Designing a nanobody against ImpM

The target is the type VI secretion system protein ImpM from Sphingomonadaceae, possibly a single domain of it.

Target sequence: MSGARLFGKLPAHGDFVARGLGAAERDALDAWLSGEMLAARAALGSDFEERYDRAPPWRFAGPDGAGVLVASVDGVGRRFPLYLALAGAGDDTTEQVEDLVYRAFGEGWDVDRLVAEVGTLVPAGESGASASRWWTLGGEGFMPASCEGERPEGLLAKMLSSEVNA

Starting nanobody, numbered sequentially rather than by an antibody scheme: QVQLVESGGGLVQAGGSLRLSCAASRSSFYLIAMGWYRQAPGKQRELVADILMFGTTTYADSVKGRFTIARDNAKNTAYLQMNSLKPEDTAVYYCNAEFFGSYYKDLWGQGTQVTVSS

Backbone model:
């Protein structure tokens, strides 16, 4: 049984993909991320697509594992993030998960290959925290940021709106 | 260590064409964006074109319709086809690549000279 939990879009697929999730969790992720996309589009207007396409990843770690949220697209170019968590993982593992996601984008992996590769990672440690923490290292044009919560509101808009130097 | 290797520059008459290429020597991280900037003597470096991981392109107004950028993600290589070249396109063209991994950063090539004679 894989500890990977995945929802969102991946370029190798023409529609949403999901793995390792029960229906309630999948629906909760869909509602949260759909709301995040809607809010970010509203906040950024015509700037949304350019900012989204350059967005750095978010990493997270919490009591049930660790993973990433990455800007993605489907096989026809429709934008929606990819959420990928590894059960039992701590924050050390988020870099490795992130690297595998970007390899999947560049090498055209399907979702089952991505899940299999993530499944080869050895989860490390336990989190004692009662809530997930999220962070992004930022990048050129994107400030570092952090927040807390299982599914934080405004996470995507916060990142995409962060770059305005005085 | 990832390095960018540029090629394809040179001397060409106005109205001619050149094709630049830029290859990342290897990648332990995926390239989010690749593109070219140019710098003419006495001027600031300016964006010419870039292409993002999922295929979105941006062009400077001065080159739209004449230049085309493309990338081959499997080879970590970008190409700039430059048609209908003008003397004002004369510059050093620098490849740039952005990527993620343990930390965000970007890389610059050494530059390749493009000279367009009238």
């Amino acid at each position: 049984m894989s500890g990977a939990r995945l929802f969102g879009k991946l370029p190798a697929h023409g529609d949403f993909v999901a793995r390792g999730l029960g229906a309630a969790e999948r629906d909760a992720l869909d509602a949260w991320l759909s709301g995040e996309m809607l809010a970010a589009r509203a906040a950024l207007g015509s700037d949304f697509e350019e900012r989204y396409d350059r967005a750095p990843p978010w990493r997270f770690a919490g009591p049930d594992g660790a993973g990433v949220l990455v800007a993605s697209v489907d096989g026809v170019g429709r934008r929606f993030p990819l959420y990928l968590a590894l059960a039992g993982a701590g924050d050390d593992t988020t870099e490795q998960v992130e690297d595998l996601v970007y390899r999947a984008f560049g090498e055209g992996w399907d979702v089952d290959r991505l899940v299999a590769e993530v499944g080869t990672l050895v989860p490390a440690g336990e989190s004692g925290a009662s809530a997930s923490r999220w962070w992004t290292l930022g990048g050129e044009g994107f400030m570092p940021a952090s927040c807390e919560g299982e599914r934080p509101e405004g996470l995507l808009a916060k990142m995409l709106s962060s770059e305005v130097n005085a | 260590q990832v390095q960018l290797v540029e090629s394809g520059g040179g001397l060409v008459q106005a109205g001619g064409s050149l094709r630049l290429s830029c290859a990342a020597s290897r990648s332990s991280f995926y390239l989010i964006a690749m593109g070219w900037y140019r710098q003419a003597p006495g001027k600031q470096r300016e964006l010419v074109a870039d292409i993002l991981m999922f295929g979105t392109t941006t062009y400077a107004d001065s080159v739209k319709g004449r230049f085309t950028i493309a990338r081959d993600n499997a080879k970590n290589t970008a190409y700039l086809q430059m048609n209908s070249l003008k003397p004002e396109d004369t510059a050093v063209y620098y490849c740039n690549a952005e990527f993620f991994g343990s930390y965000y950063k970007d890389l610059w090539g050494q530059g390749t000279q493009v000279t367009v004679s009238s």

Nothing here has been measured; every structure and every effect on binding is a model's prediction.

1. Carrying M53I/F100T, the binder is predicted to attach more firmly than the starting nanobody. In CDR2, Ile53 keeps methionine's contact with target Phe105 but not Tyr102. In CDR3, Thr100 still meets target Tyr102 but gives up phenylalanine's packing on Ala55, Pro56 and Pro57. Binder Phe29 now rests against target Tyr102, Arg103 and Glu107, so smaller side chains may allow a better overall fit. This pair defines the working design.

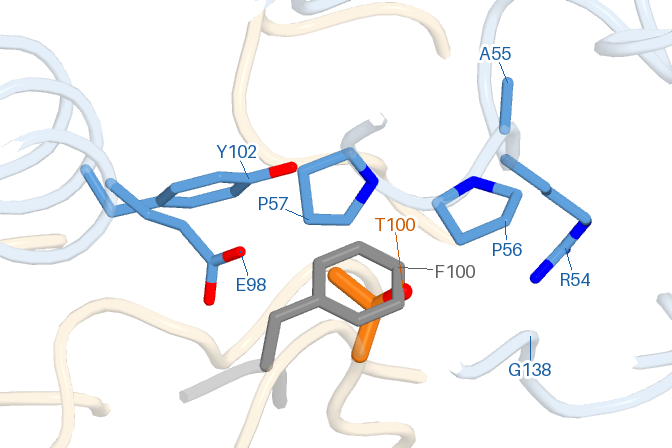
F100T, with the old side chain gray, the new one orange, and target residues including Pro56, Pro57 and Tyr102 blue. Dashes in these pictures mark polar contacts in a single prediction; some don't hold up in repeat predictions, and the text doesn't count them.

2. In silico, F29Y/S102T/Y103E should lower affinity sharply. In CDR1, Tyr29 loses the packing that phenylalanine had. In CDR3, serine's hydrogen bonds to target Arg59 and Glu98 give way to Thr102 leaning on target Glu95, while binder position 103 has no lasting contact before or after. The binder shifts, and these losses plausibly explain why the candidate is rejected.

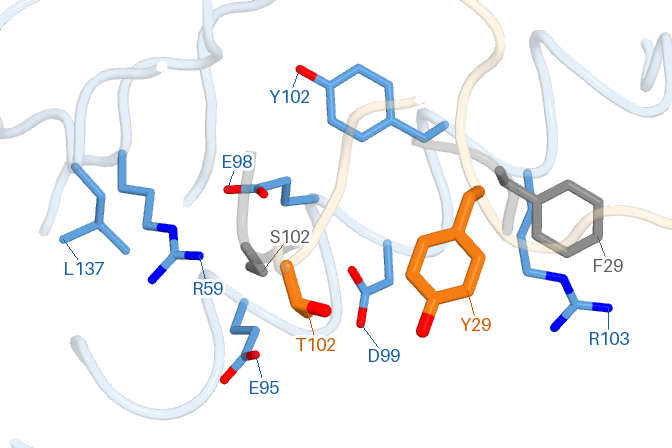
S102T and F29Y with target Arg59, Glu95, Glu98, Tyr102 and Arg103.

3. Note that F29Y/Y30L/S102T is expected to weaken the complex. Tyr29 again sits clear of the target, and Thr102 trades serine's hydrogen bonds for one to target Glu95. Leu30 packs on target Tyr102 and Phe105 but cannot reproduce tyrosine's hydrogen bonds to Glu98 and Asp99. Binder Ile53 and Phe54 also leave target Phe105. The working design stands.

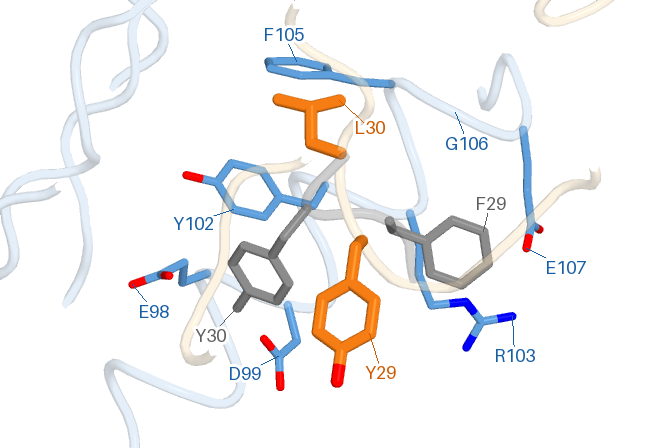
Y30L and F29Y with target Glu98, Asp99, Tyr102 and Phe105.

4. With L52A/F54L/T100H, predicted binding comes out far weaker than for the working design. The model cannot place this candidate reliably, so only the old contacts inform us. Binder Leu52 lay against target Asp53, Phe54 covered target Pro11, Ala71, Ser72, Val73 and Phe105, and Thr100 met target Tyr102. Trimming two hydrophobic residues while enlarging a third position may spoil the fit, and none is kept.

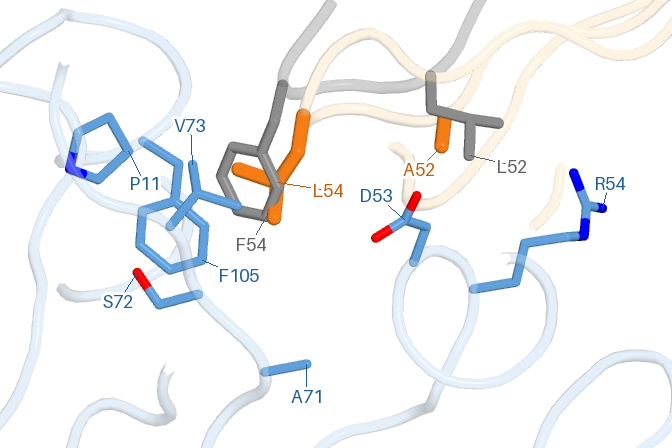
F54L and L52A with target Pro11, Asp53, Arg54, Val73 and Phe105.

5. Introduced into this binder, Y30Q/L52D/T100S is a major predicted setback, and is dropped. No dependable binding arrangement emerges. The substitutions remove an aromatic ring and a methyl group from residues that packed on target Tyr102. They also put a carboxylate where leucine touched target Asp53, so charge repulsion may contribute.

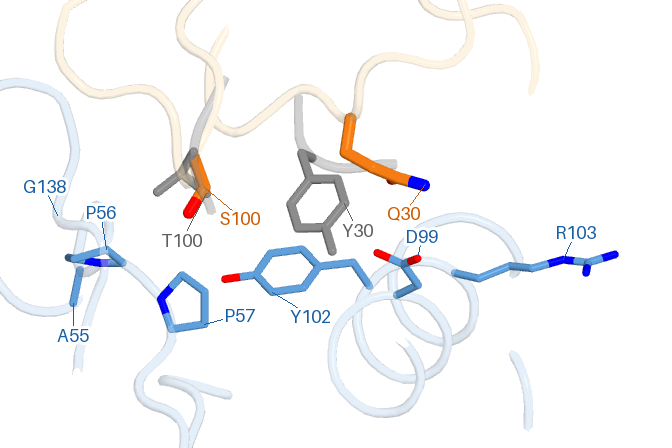
Y30Q and T100S, overlaid on the earlier pose, with target Asp99, Tyr102 and Arg103.

6. Expected affinity after F29Y/Y30S/F54L is improved. Tyr29 only grazes target Glu95 and Asp99, Ser30 gives up tyrosine's hydrogen bonds but still touches target Tyr102, and Leu54 retains most of phenylalanine's packing. The binder resettles, losing the salt bridge from its Glu98 to target Arg54 but bringing Ile32 and Ile53 onto target Tyr102. That hydrophobic packing may outweigh the lost polar contacts. All three enter the working design, although two appeared in rejected candidates: a combination's result is no verdict on each member.

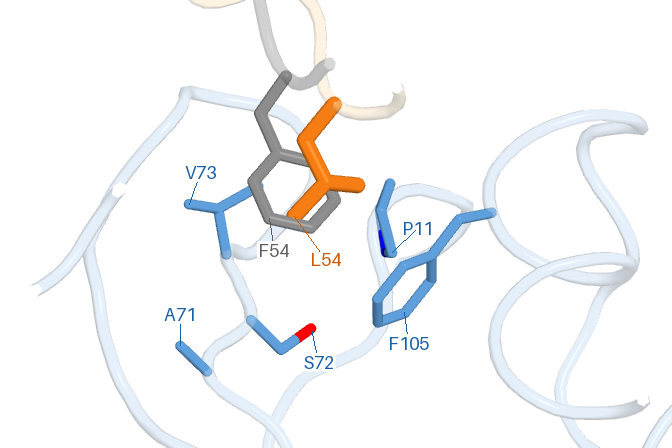
F54L with target Pro11, Ala71, Ser72, Val73 and Phe105.

7. Carrying S30E/L52D/L54T, the binder is predicted to attach far less firmly, and its position becomes uncertain. Ser30 had touched target Tyr102, Leu52 target Asp53 and Arg54, and Leu54 the largely nonpolar patch around target Phe105. Two added negative charges probably suit this acid-rich face poorly, and threonine offers less hydrophobic surface than leucine. We keep the working design.

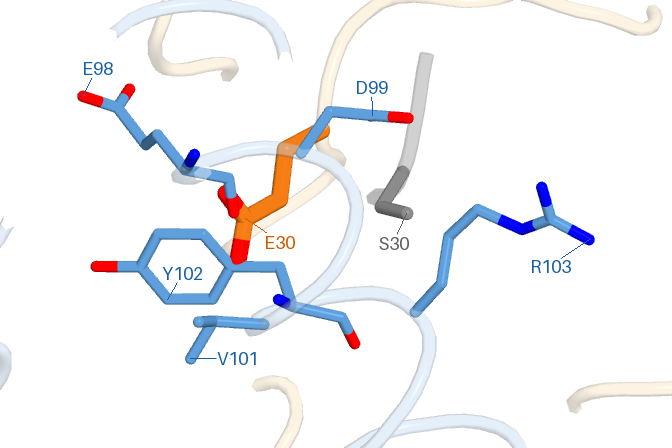
S30E, overlaid on the earlier pose, with target Glu98, Asp99, Tyr102 and Arg103.

8. In silico, D50Y/Y104L should reduce affinity greatly. Binder Asp50 had formed a salt bridge with target Arg54, while Tyr104 lay along the target's Gly138–Glu140 loop and hydrogen-bonded to the Gly139 backbone. Tyrosine lacks the charge for the first role, and leucine the flat ring and hydroxyl for the second. Either loss could explain why no convincing complex is found, and both substitutions are discarded.

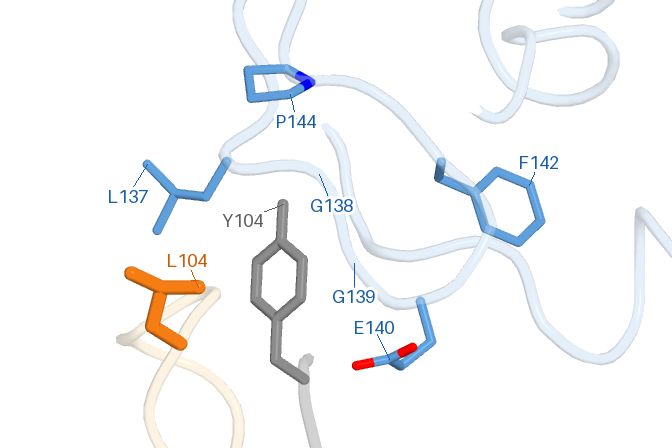
Y104L, overlaid on the earlier pose, with target Gly138, Gly139 and Glu140.

9. Note that Y103E alone is expected to weaken the complex. In the current pose, binder Tyr103 packs on target Pro56, Pro57, Glu98 and Tyr102, hydrogen-bonds to Glu98, and pairs backbone to backbone with Glu140. Glutamate merely brushes target Leu137. It has no ring to lay against prolines and would bring like charge toward target Glu98. New hydrogen bonds elsewhere evidently do not compensate, so tyrosine stays.

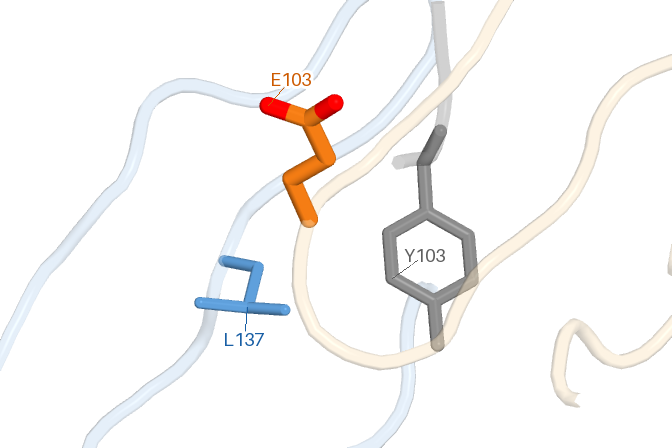
Y103E with target Leu137, the old binder overlaid on the new pose.

10. With T58K/K105I, computed binding comes out weaker than for the working design. Lys58 swaps threonine's hydrogen bond to target Arg54 for a salt bridge with target Glu50. Ile105 loses lysine's packing and backbone hydrogen bond at target Glu140, and binder Tyr103 leaves the two prolines. One new salt bridge seems insufficient to pay for a loosened CDR3, and the pair is set aside.

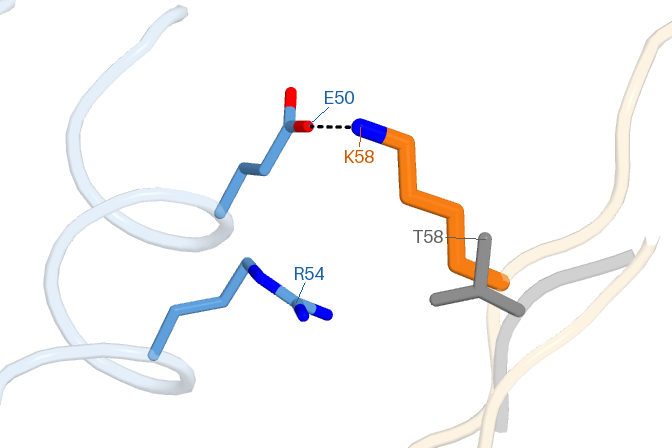
T58K with target Glu50 and Arg54.

11. Introduced into this binder, A33I is a predicted improvement and joins the working design. Alanine at this CDR1 position made no persistent contact, and isoleucine only just reaches target Arg54, while binder Thr56 stops packing on target Asp53. These contacts do not explain the gain; the larger side chain might support the neighboring loops.

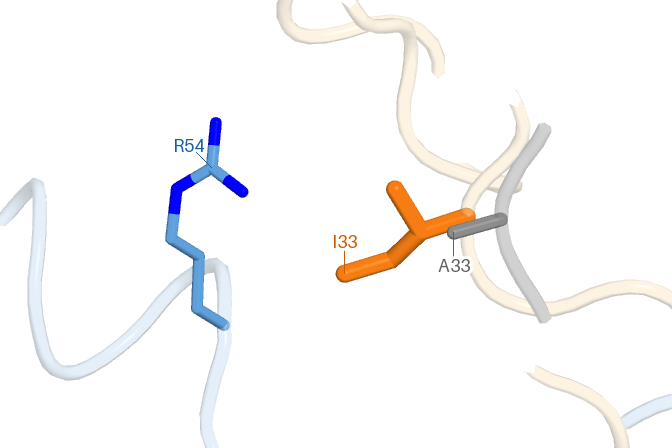
A33I with target Arg54.

12. Expected affinity after Y103S/Y104R is reduced. Ser103 keeps none of tyrosine's contacts. Arg104 reaches target Pro57 and hydrogen-bonds to the Gly138 backbone, replacing tyrosine's bonds to the Leu137 and Gly139 backbone, while binder Lys105 lets go of target Glu140. Arginine appears to offer only partial compensation for two lost rings, so both tyrosines remain.

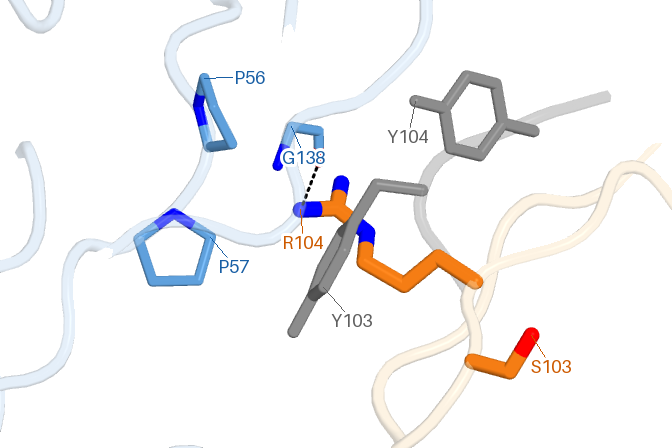
Y104R and Y103S with target Pro56, Pro57 and Gly138, the old binder overlaid on the new pose.

13. Carrying Y103E, now alongside Ile33, the binder is predicted to attach much less firmly. Glutamate again exchanges tyrosine's whole network for a glancing contact with target Leu137. Binder Tyr104 and framework Asn73 also lose their hydrogen bonds to the target backbone, which may explain the heavier penalty than in candidate 9. The substitution is rejected again.

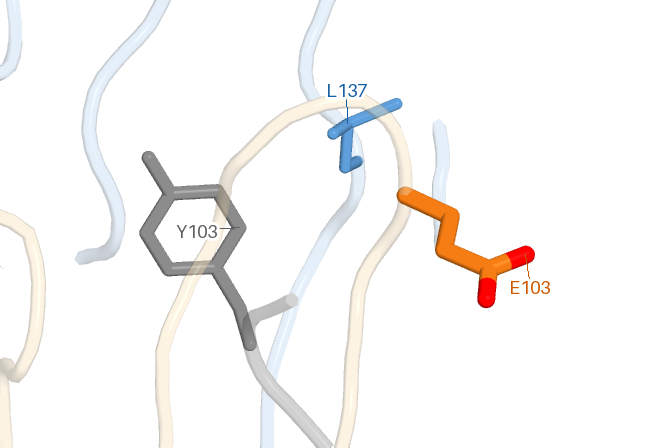
Y103E with target Leu137, the old binder overlaid on the new pose.

14. In silico, Y103R should lower affinity severely, and is not adopted. A positive charge could in principle pair with target Glu98, yet arginine finds no stable partner. Binder Tyr104 also leaves target Gly139, and Leu54 leaves target Pro11. Since both charges fare badly, the position probably depends on tyrosine's shape and hydroxyl.

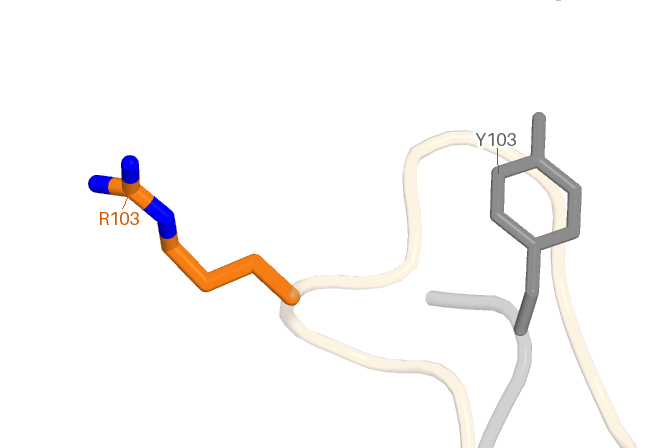
Y103R, the old binder overlaid on the new pose, with no target residue close enough to draw.

15. Note that G101L/Y103P is expected to weaken the complex greatly. Binder Gly101 had lightly touched target Glu98 and Leu137; neither new residue holds a contact. Proline removes both the aromatic ring and the backbone NH, and leucine restricts a flexible position. Binder Tyr104 and Lys105 lose their hydrogen bonds to the target loop, suggesting a distorted CDR3. The working design is unchanged.

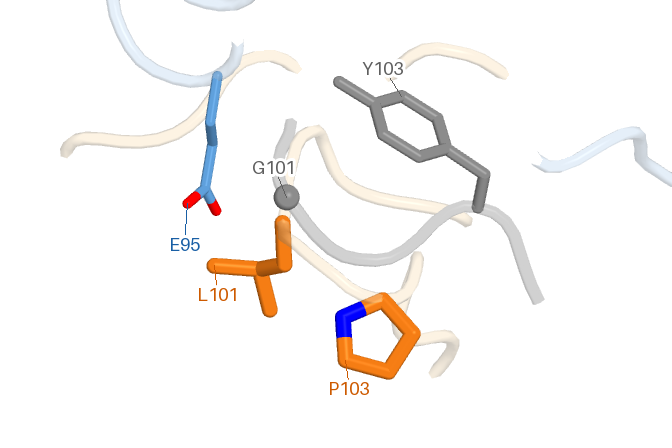
Y103P and G101L with target Glu95, the old binder overlaid on the new pose.

16. With L52Y/G101L, predicted binding comes out far weaker than for the working design. Tyr52 packs on target Asp53 and Arg54 as leucine did, and Leu101 reaches target Pro56. However, the binder moves: its Thr100 leaves target Asp99 and Tyr102, and its Glu98 approaches the like-charged target Glu140. Added bulk at either position may force this shift, and neither is retained.

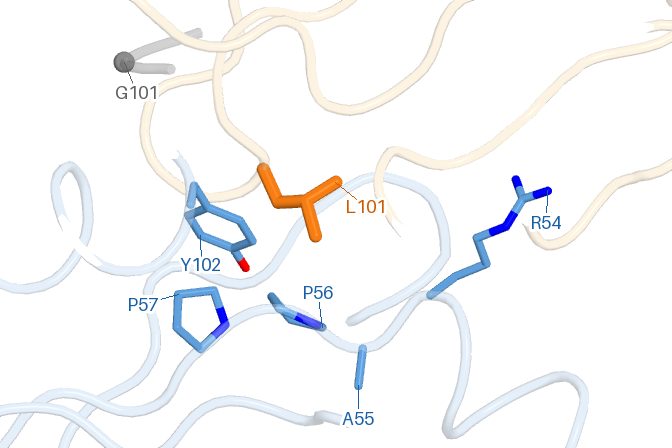
G101L with target Arg54, Pro56, Pro57 and Tyr102, the old binder overlaid on the new pose.

The best design overall is candidate 11, carrying F29Y/Y30S/A33I/M53I/F54L/F100T. It is predicted to bind far better than the starting nanobody, with a confidently modelled interface.

Final sequence: QVQLVESGGGLVQAGGSLRLSCAASRSSYSLIIMGWYRQAPGKQRELVADILILGTTTYADSVKGRFTIARDNAKNTAYLQMNSLKPEDTAVYYCNAEFTGSYYKDLWGQGTQVTVSS

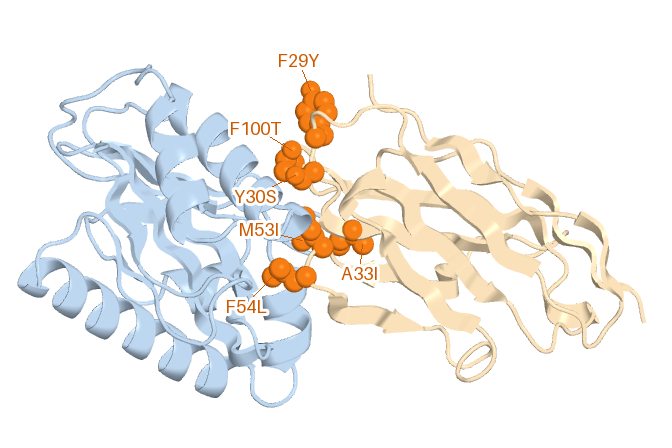
The final complex, with the target pale blue, the binder pale orange and side chains that differ from the start as orange spheres.

The predictions favor compact side chains around target Tyr102 and Phe105: small polar Ser30 and Thr100 with aliphatic Ile32, Ile53 and Leu54, although these were never tested singly. Around target Arg54, they favor an acid at binder position 50, leucine at 52, threonine at 58 and isoleucine at 33. The clearest preference is for binder Tyr103, which lies on target Pro56 and Pro57 and hydrogen-bonds to target Glu98. Beside it, binder Tyr104 and Lys105 hold the target's Leu137–Glu140 loop through packing and hydrogen bonds involving the backbone.

The predictions argue against either charge at binder position 103. More tentatively, because the evidence comes from combinations, they discourage serine or proline there, losing Tyr104, replacing Leu52, enlarging Gly101, and adding acids opposite the target's own acidic residues.